# Minibinder design against Schistosoma dynein light chain

The target is dynein light chain from Schistosoma, possibly a single domain of it.

Target sequence: MENSKEKMEKMEHYAVEVTLEAMDQCTSHDSIADYIEKIFNTTYSGSWHCKVGKSFGSFDSYDSEYFFHYYIGNLAVFLYKSKQSTSLI

Starting binder: GPSGRPPTPEEAAERERLEAQLEALQGRIQEEQQEQYARAAAKGTPTAEDVVRYLSEPEELQEEYREIFQRLAALQ

Modelled complex:
């Protein structure tokens, strides 16, 4: 009953952990985004993308259930899973 | 859907309205989260647990943001 909500909360917590780690290891928004994206692609299935320091706009197709958006200080983070491309072929 | 077809006028208007709402919400959420982050940072480097708590505290704004975002995703 609580598994789906609990899983998403844990995943968001991990995203924040990785973001704080990236901010400590990297100095540019692009390198922070790359750091987070690499970790999520390694840790979770699917194709993950991260954007840092950008305002939200239209993105390519994405899975609305696996989308995280948050601020740490002035740093805006958008981390999301793309829709499964194999279902489009 | 968006299989290379242009959106209908109704779809384009809905997308623009939702994007404007989302931008306004982002500004409100950002202001609240920046204040909470600054308070935590004054005590030392915030932990991930501290930050996650701040992200959840404006719960009504976060839920509204998620709802609008899901509607935009459905218009893709």
């Amino acid at each position: 009953m609580e598994n789906s909500k609990e899983k998403m909360e844990k995943m968001e917590h991990y995203a924040v952990e990785v973001t704080l780690e990236a901010m400590d290891q990297c100095t540019s928004h692009d390198s922070i985004a790359d750091y987070i994206e690499k970790i999520f692609n390694t840790t979770y299935s699917g194709s993950w993308h991260c954007k840092v320091g950008k305002s939200f706009g239209s993105f390519d197709s994405y899975d609305s259930e696996y989308f995280f958006h948050y601020y740490i200080g002035n740093l805006a983070v958008f981390l999301y899973k793309s829709k499964q491309s194999t279902s489009l072929i | 859907g968006p299989s290379g077809r242009p959106p209908t006028p109704e779809e384009a208007a809905e997308r623009e309205r939702l994007e404007a709402q989302l931008e306004a919400l982002q500004g409100r959420i950002q202001e609240e989260q920046q204040e909470q982050y600054a308070r935590a940072a004054a005590k030392g480097t915030p932990t991930a647990e501290d930050v996650v708590r701040y992200l959840s505290e404006p719960e009504e704004l976060q839920e509204e943001y998620r709802e609008i975002f899901q509607r935009l995703a459905a218009l893709q």

All structures and binding outcomes here are predicted rather than measured.

## Trial 1: Gln30 to Phe and Ala48 to Pro

Adding Gln30 to Phe and Ala48 to Pro to the binder is predicted to make binding weaker. Originally, Gln30 in helix 1 rests against target Tyr71, and Ala48 in helix 2 against target Glu17. The mutant cannot be placed reliably on the target. Proline may disturb its helix, or phenylalanine may be too bulky, but the effects cannot be separated. The starting design remains the running best.

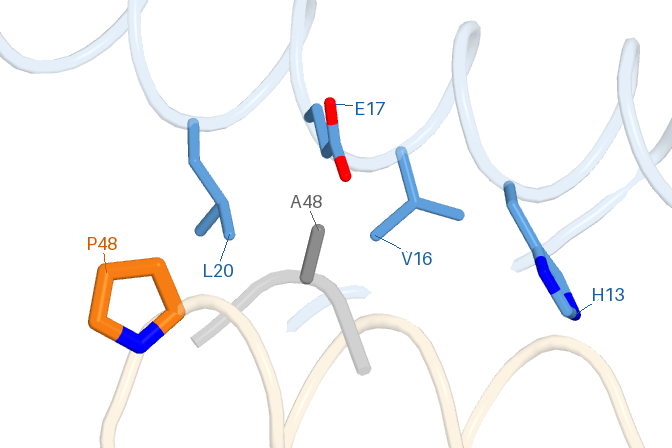
Binder Ala48 to Pro near target His13, Val16, Glu17 and Leu20, with the old side chain gray, the new one orange and target residues blue. Dashes in these pictures mark polar contacts in a single prediction; the text counts only contacts that most of the models share.

## Trial 2: Tyr65 to Phe

The expected effect of Tyr65 to Phe is that binding gets stronger. The tyrosine, in binder helix 3, touches and hydrogen-bonds to target His69. Phenylalanine gives up the bond but keeps the contact, and also reaches target Phe59, Phe67 and Phe78. This aromatic patch probably suits a side chain with no polar hydroxyl to bury. The mutation is carried forward.

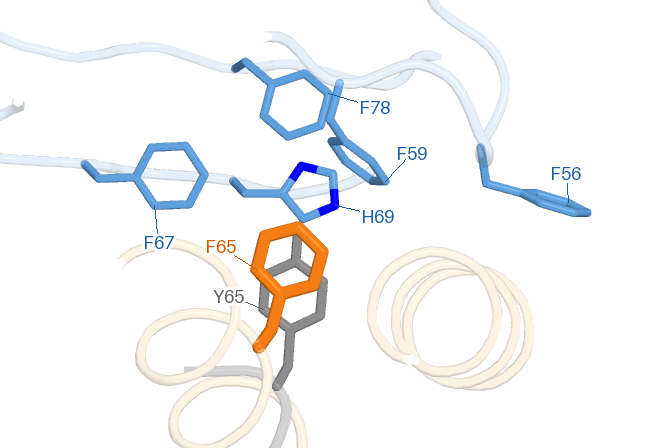
Binder Tyr65 to Phe among target Phe56, Phe59, Phe67, His69 and Phe78.

## Trial 3: Tyr37 to Met

The computed binding call for Tyr37 to Met is a loss. Tyr37, in binder helix 1, lies over target Ile72 and Gly73, whereas the methionine version has no dependable bound position. A flat, rigid ring may cover this spot better than a flexible chain. Tyr37 stays.

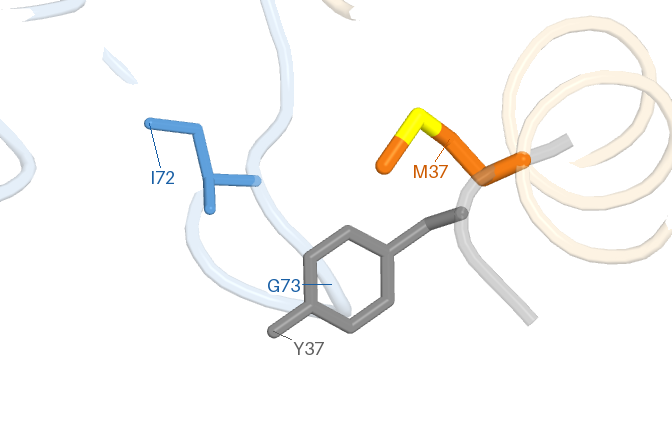
Binder Tyr37 to Met beside target Ile72 and Gly73.

## Trial 4: Glu49 to Ile

Changing binder Glu49 to Ile is expected to weaken binding. The glutamate, in helix 2, only grazes target His13, yet with isoleucine the arrangement of the complex becomes uncertain. So faint a contact does not explain the loss. The mutation is dropped.

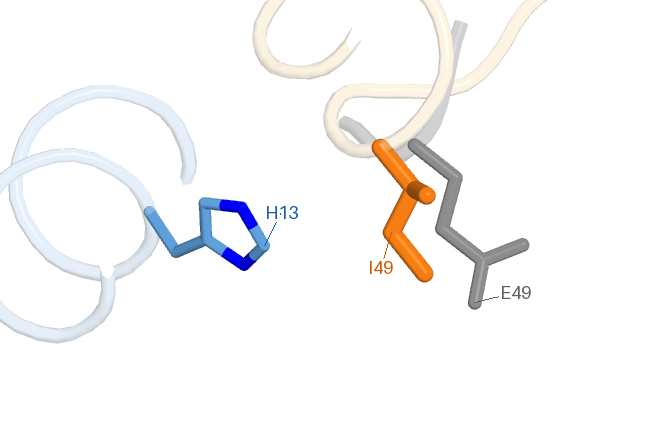
Binder Glu49 to Ile near target His13.

## Trial 5: Leu55 to Ile

The predicted effect of Leu55 to Ile is stronger binding. Leucine, in binder helix 2, sits against target Tyr70. Isoleucine holds that contact and also meets target Glu12. Both are hydrophobic and equal in size, so the gain plausibly comes from shape, since isoleucine branches closer to the backbone. Ile55 joins the running best.

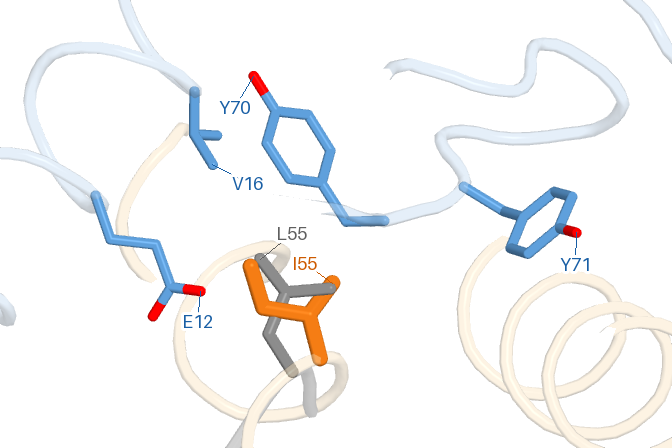
Binder Leu55 to Ile with target Glu12, Val16, Tyr70 and Tyr71.

## Trial 6: Pro46 to Glu and Ile55 to Asn

For Pro46 to Glu with Ile55 to Asn, the computed binding call is a large loss. Pro46, in a binder loop, brushes target Leu20, while Ile55 contacts target Glu12 and Tyr70. No convincing complex emerges after the change. Polar asparagine may spoil the packing, and removing proline may loosen the loop, but neither is tested alone. Both are discarded.

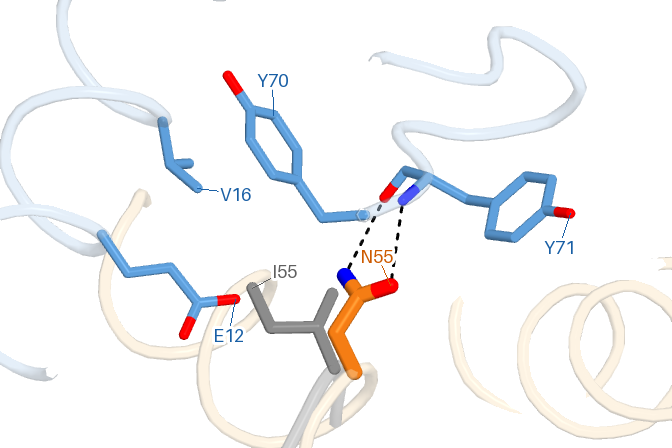
Binder Ile55 to Asn with target Glu12, Val16, Tyr70 and Tyr71.

## Trial 7: Tyr37 to Gln

Adding Tyr37 to Gln to the binder is predicted to make binding much weaker. Glutamine trades the ring's packing against target Ile72 and Gly73 for hydrogen bonds to the backbone of target Tyr71 and Gly73. Elsewhere, binder Gln62 bonds to the backbone of target His69 and binder Arg66 meets target Phe67, but binder Gln33 and Ile55 lose their packing with target Tyr71 and Glu12, respectively. As with methionine, the ring appears to be missed, and new hydrogen bonds do not compensate. Tyr37 is retained.

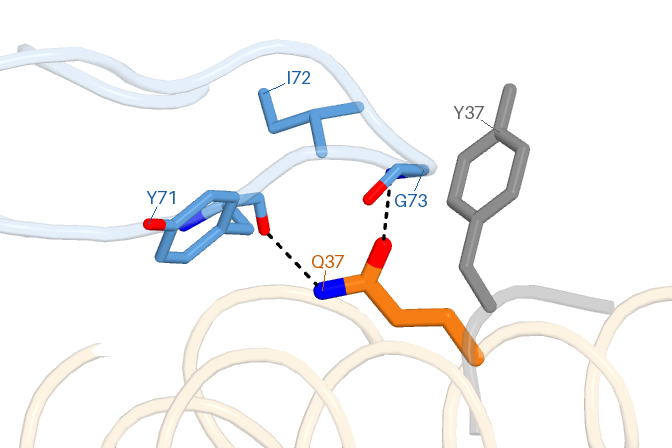
Binder Tyr37 to Gln beside target Tyr71, Ile72 and Gly73.

## Trial 8: Gln30 to Ser and Phe69 to Leu

The expected effect of Gln30 to Ser with Phe69 to Leu is that binding gets neither stronger nor weaker. Serine still touches target Tyr71. In binder helix 3, leucine keeps the phenylalanine's contacts with target Tyr62 and Phe67 and adds target Phe56. The smaller side chains seem to preserve enough packing, but the pair is not adopted.

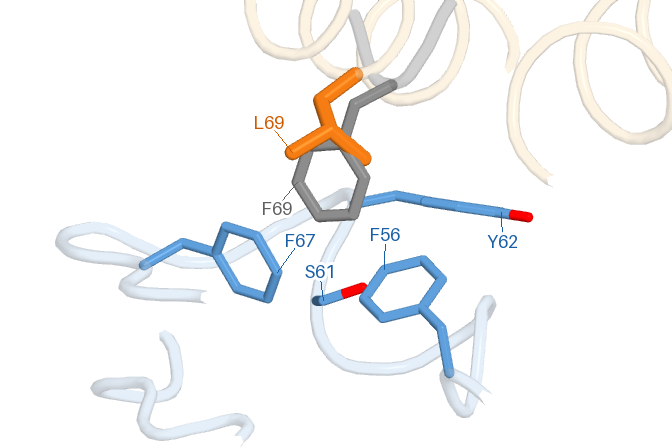
Binder Phe69 to Leu among target Phe56, Ser61, Tyr62 and Phe67.

## Trial 9: Gln34 to Val

The modelled binding call for Gln34 to Val is essentially no change. Gln34, in binder helix 1, touches target Gly73 and hydrogen-bonds to its backbone. Valine's side chain cannot make that bond and only skims target Gly73 and Asn74. The bond may be worth little because water can replace it. The running best is unchanged.

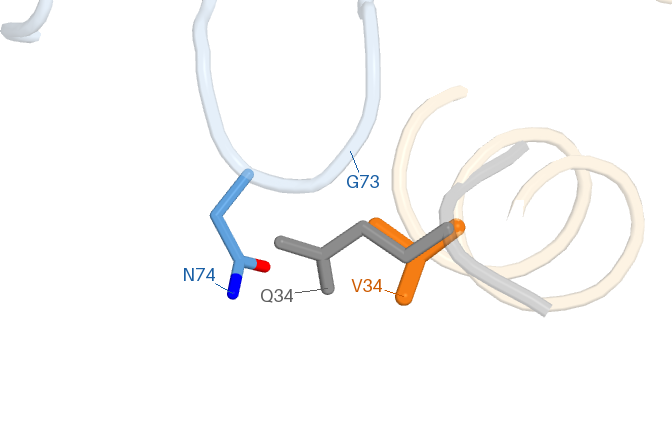
Binder Gln34 to Val near target Gly73 and Asn74.

## Trial 10: Gln30 to Ser and Ala40 to Leu

Introducing Gln30 to Ser and Ala40 to Leu is predicted to weaken binding greatly. Both lie in binder helix 1, where Gln30 meets target Tyr71 and Ala40 has no consistent target partner. The mutant's position on the target is unresolved. Since Ser30 is tolerated in trial 8, suspicion falls on the larger Leu40, perhaps crowding the binder's own fold, though no trial isolates it. Neither is kept.

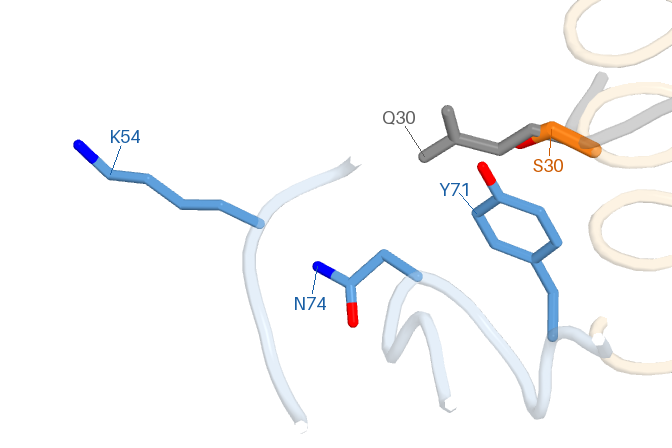
Binder Gln30 to Ser with target Lys54, Tyr71 and Asn74.

## Trial 11: Tyr54 to Glu

The predicted effect of Tyr54 to Glu is that binding gets much weaker. Tyr54, in binder helix 2, lightly touches target Tyr71, Ile72 and Gly73. Glutamate makes no lasting contact, and neighbouring Ile55 loses target Glu12. The ring may brace this part of the binder in a way a charged, flexible chain cannot. Tyr54 stays.

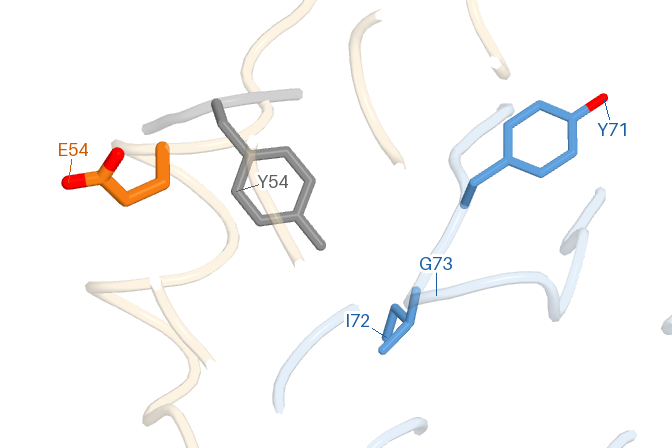
Binder Tyr54 to Glu near target Tyr71, Ile72 and Gly73.

## Trial 12: Gln76 to Leu

For Gln76 to Leu, the computed binding call is no real change. Either side chain leans on target Tyr62 from the binder's C-terminal tail. A chain end is probably too mobile to profit from extra hydrophobicity. The running best keeps Gln76.

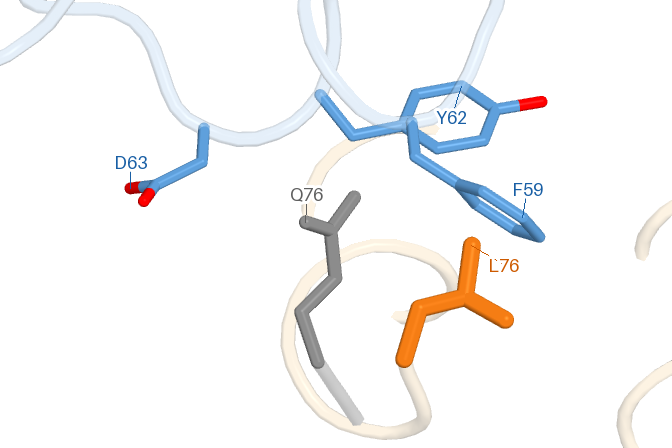
Binder Gln76 to Leu with target Phe59, Tyr62 and Asp63.

## Trial 13: Glu49 to Ile and Tyr54 to Glu

Combining Glu49 to Ile and Tyr54 to Glu in binder helix 2 is expected to make binding far weaker. Beforehand, Glu49 just reaches target His13, and Tyr54 skirts target Tyr71 through Gly73. Afterwards, no trustworthy bound arrangement is found. Each mutation is unfavorable alone, and neither rescues the other. Both are set aside.

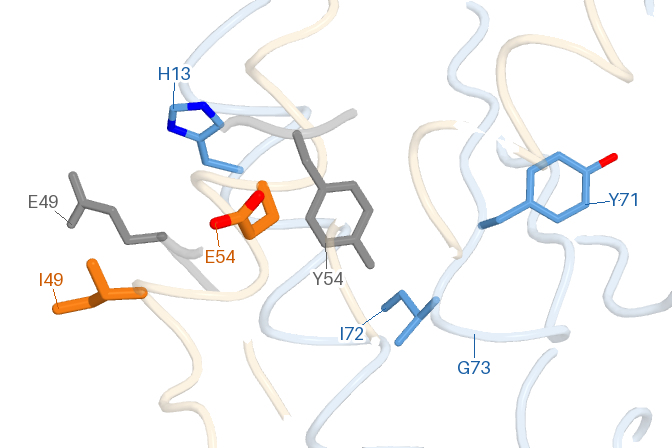
Binder Glu49 to Ile and Tyr54 to Glu with target His13, Tyr71, Ile72 and Gly73.

## Trial 14: Gln26 to Asp and Gln70 to Phe

The expected effect of Gln26 to Asp with Gln70 to Phe is stronger binding. In binder helix 1, aspartate keeps the glutamine's hydrogen bond to target His69 and adds a bond and packing with target Tyr71. In helix 3, Gln70 has no regular target contact, whereas Phe70 lies against target Phe67. Binder Arg66 also meets that ring, while binder Gln33 loses its packing with target Tyr71.

A carboxylate is a good acceptor for histidine and tyrosine, and phenylalanine suits an aromatic neighbour, so either mutation or both could be responsible. Both enter the running best.

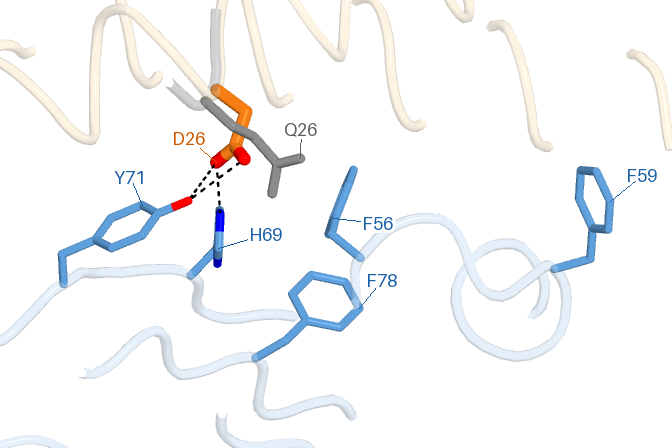
Binder Gln26 to Asp among target Phe56, Phe59, His69, Tyr71 and Phe78.

## Trial 15: Phe65 to Leu

The predicted binding call for Phe65 to Leu is about even. The binder's Phe65 contacts target Phe56, Phe67 and His69, of which leucine retains only His69. Binder Asp26 gains a salt bridge with target Lys54, and binder Arg66 and Phe70 gain backbone hydrogen bonds to target Tyr62. Meanwhile, binder Phe70 and Leu72 lose packing with target Phe67 and Tyr62, respectively. These shifts may cancel, suggesting that position 65 can be nonpolar without being aromatic. Phe65 remains.

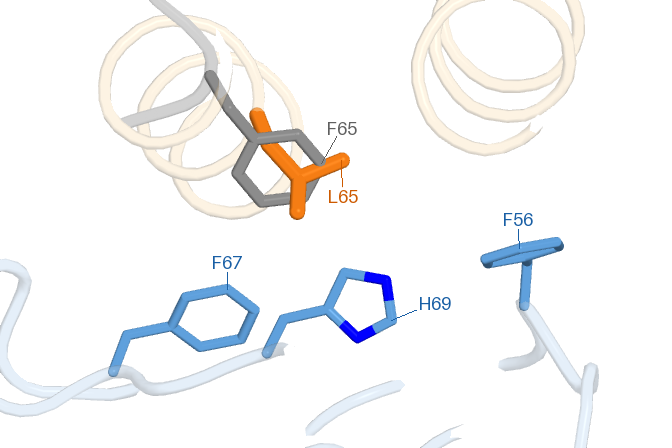
Binder Phe65 to Leu beside target Phe56, Phe67 and His69.

## Trial 16: Arg15 to Leu and Gln30 to Ile

Adding Arg15 to Leu and Gln30 to Ile to binder helix 1 is predicted to weaken binding sharply. Position 15 has no stable target contact either way, and position 30 still meets target Tyr71. Binder Phe70 picks up target Ser64, but binder Gln34 loses its hydrogen bonds to target Gly73 and Asn74, and binder Leu72 leaves target Tyr62. Gln34 is replaceable in trial 9, so its lost bonds seem an incomplete explanation, and neither mutation can be singled out. The pair is dropped.

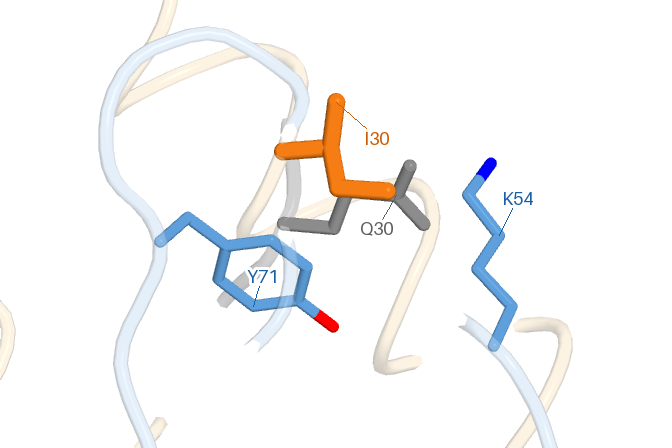
Binder Gln30 to Ile near target Lys54 and Tyr71.

## Trial 17: Tyr54 to Gln

The modelled effect of Tyr54 to Gln is that binding gets weaker. In the running best, Tyr54 now hydrogen-bonds to the backbone of target Tyr71. Glutamine has no persistent target contact, although binder Gln34 gains packing with target Gly73. Neutral glutamine and charged glutamate both fall short, which points to loss of the tyrosine rather than charge alone. Tyr54 is kept.

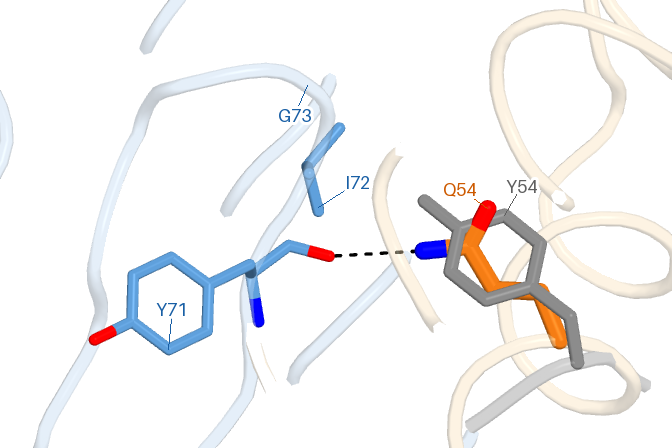
Binder Tyr54 to Gln near target Tyr71, Ile72 and Gly73.

## Trial 18: Ser56 to Arg

The computed binding call for Ser56 to Arg is a gain. Serine, in binder helix 2, scarcely reaches target Glu12. Arginine lies along target Glu9 and Glu12, forming a hydrogen bond to the Glu9 backbone and a salt bridge with Glu12. Its length and positive charge appear to suit this acidic stretch of target helix. Elsewhere, binder Phe70 gains contact with target Glu65, and binder Gln34 loses its bond to target Gly73. Arg56 is carried forward.

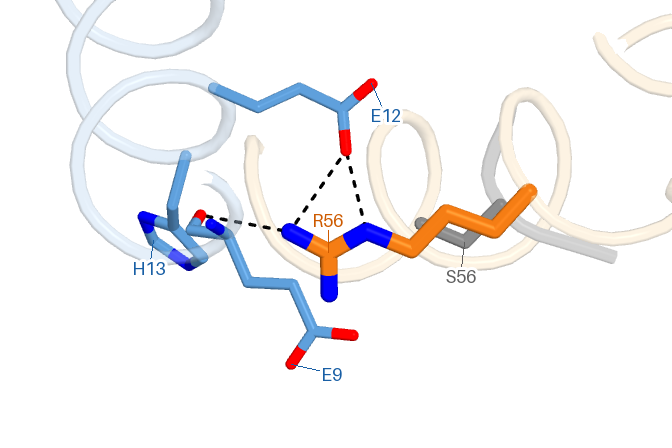
Binder Ser56 to Arg beside target Glu9, Glu12 and His13.

## The final design

The best design overall comes from trial 18 and carries Gln26 to Asp, Leu55 to Ile, Ser56 to Arg, Tyr65 to Phe and Gln70 to Phe. It is predicted to bind far better than the starting binder, and its interface is modelled with confidence.

Final binder: GPSGRPPTPEEAAERERLEAQLEALDGRIQEEQQEQYARAAAKGTPTAEDVVRYIREPEELQEEFREIFFRLAALQ

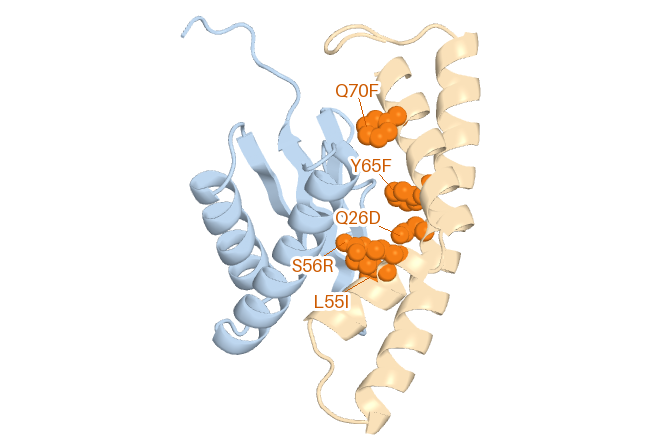
The whole final complex, with the target pale blue, the binder pale orange and side chains that differ from the start as orange spheres.

## What this target wants from a binder

The predictions favor nonpolar side chains on binder helix 3, facing target Tyr62, Phe67, His69 and Phe78. At binder position 65, phenylalanine does better than tyrosine, and leucine roughly matches phenylalanine. Binder Phe69 and Phe70 extend this surface, although those positions are only varied in paired mutations.

Along target His69 through Gly73, they favor tyrosine at binder positions 37 and 54, the former for packing and the latter for a bond to the target backbone. Binder Asp26 hydrogen-bonds to target His69 and Tyr71, but shares its predicted benefit with Phe70. Facing the target helix, they favor hydrophobic isoleucine at binder position 55 and long, positive arginine at 56, within reach of target Glu9 and Glu12.

Binder positions 34 and 76 accept the nonpolar replacements tried without benefit. The predictions argue against replacing binder Tyr37 or Tyr54 with flexible side chains, and against isoleucine at 49. Phe or Ile at 30, Leu at 15 or 40, Glu at 46, Pro at 48 and Asn at 55 also warrant caution, though each appears only as half of an unfavorable pair.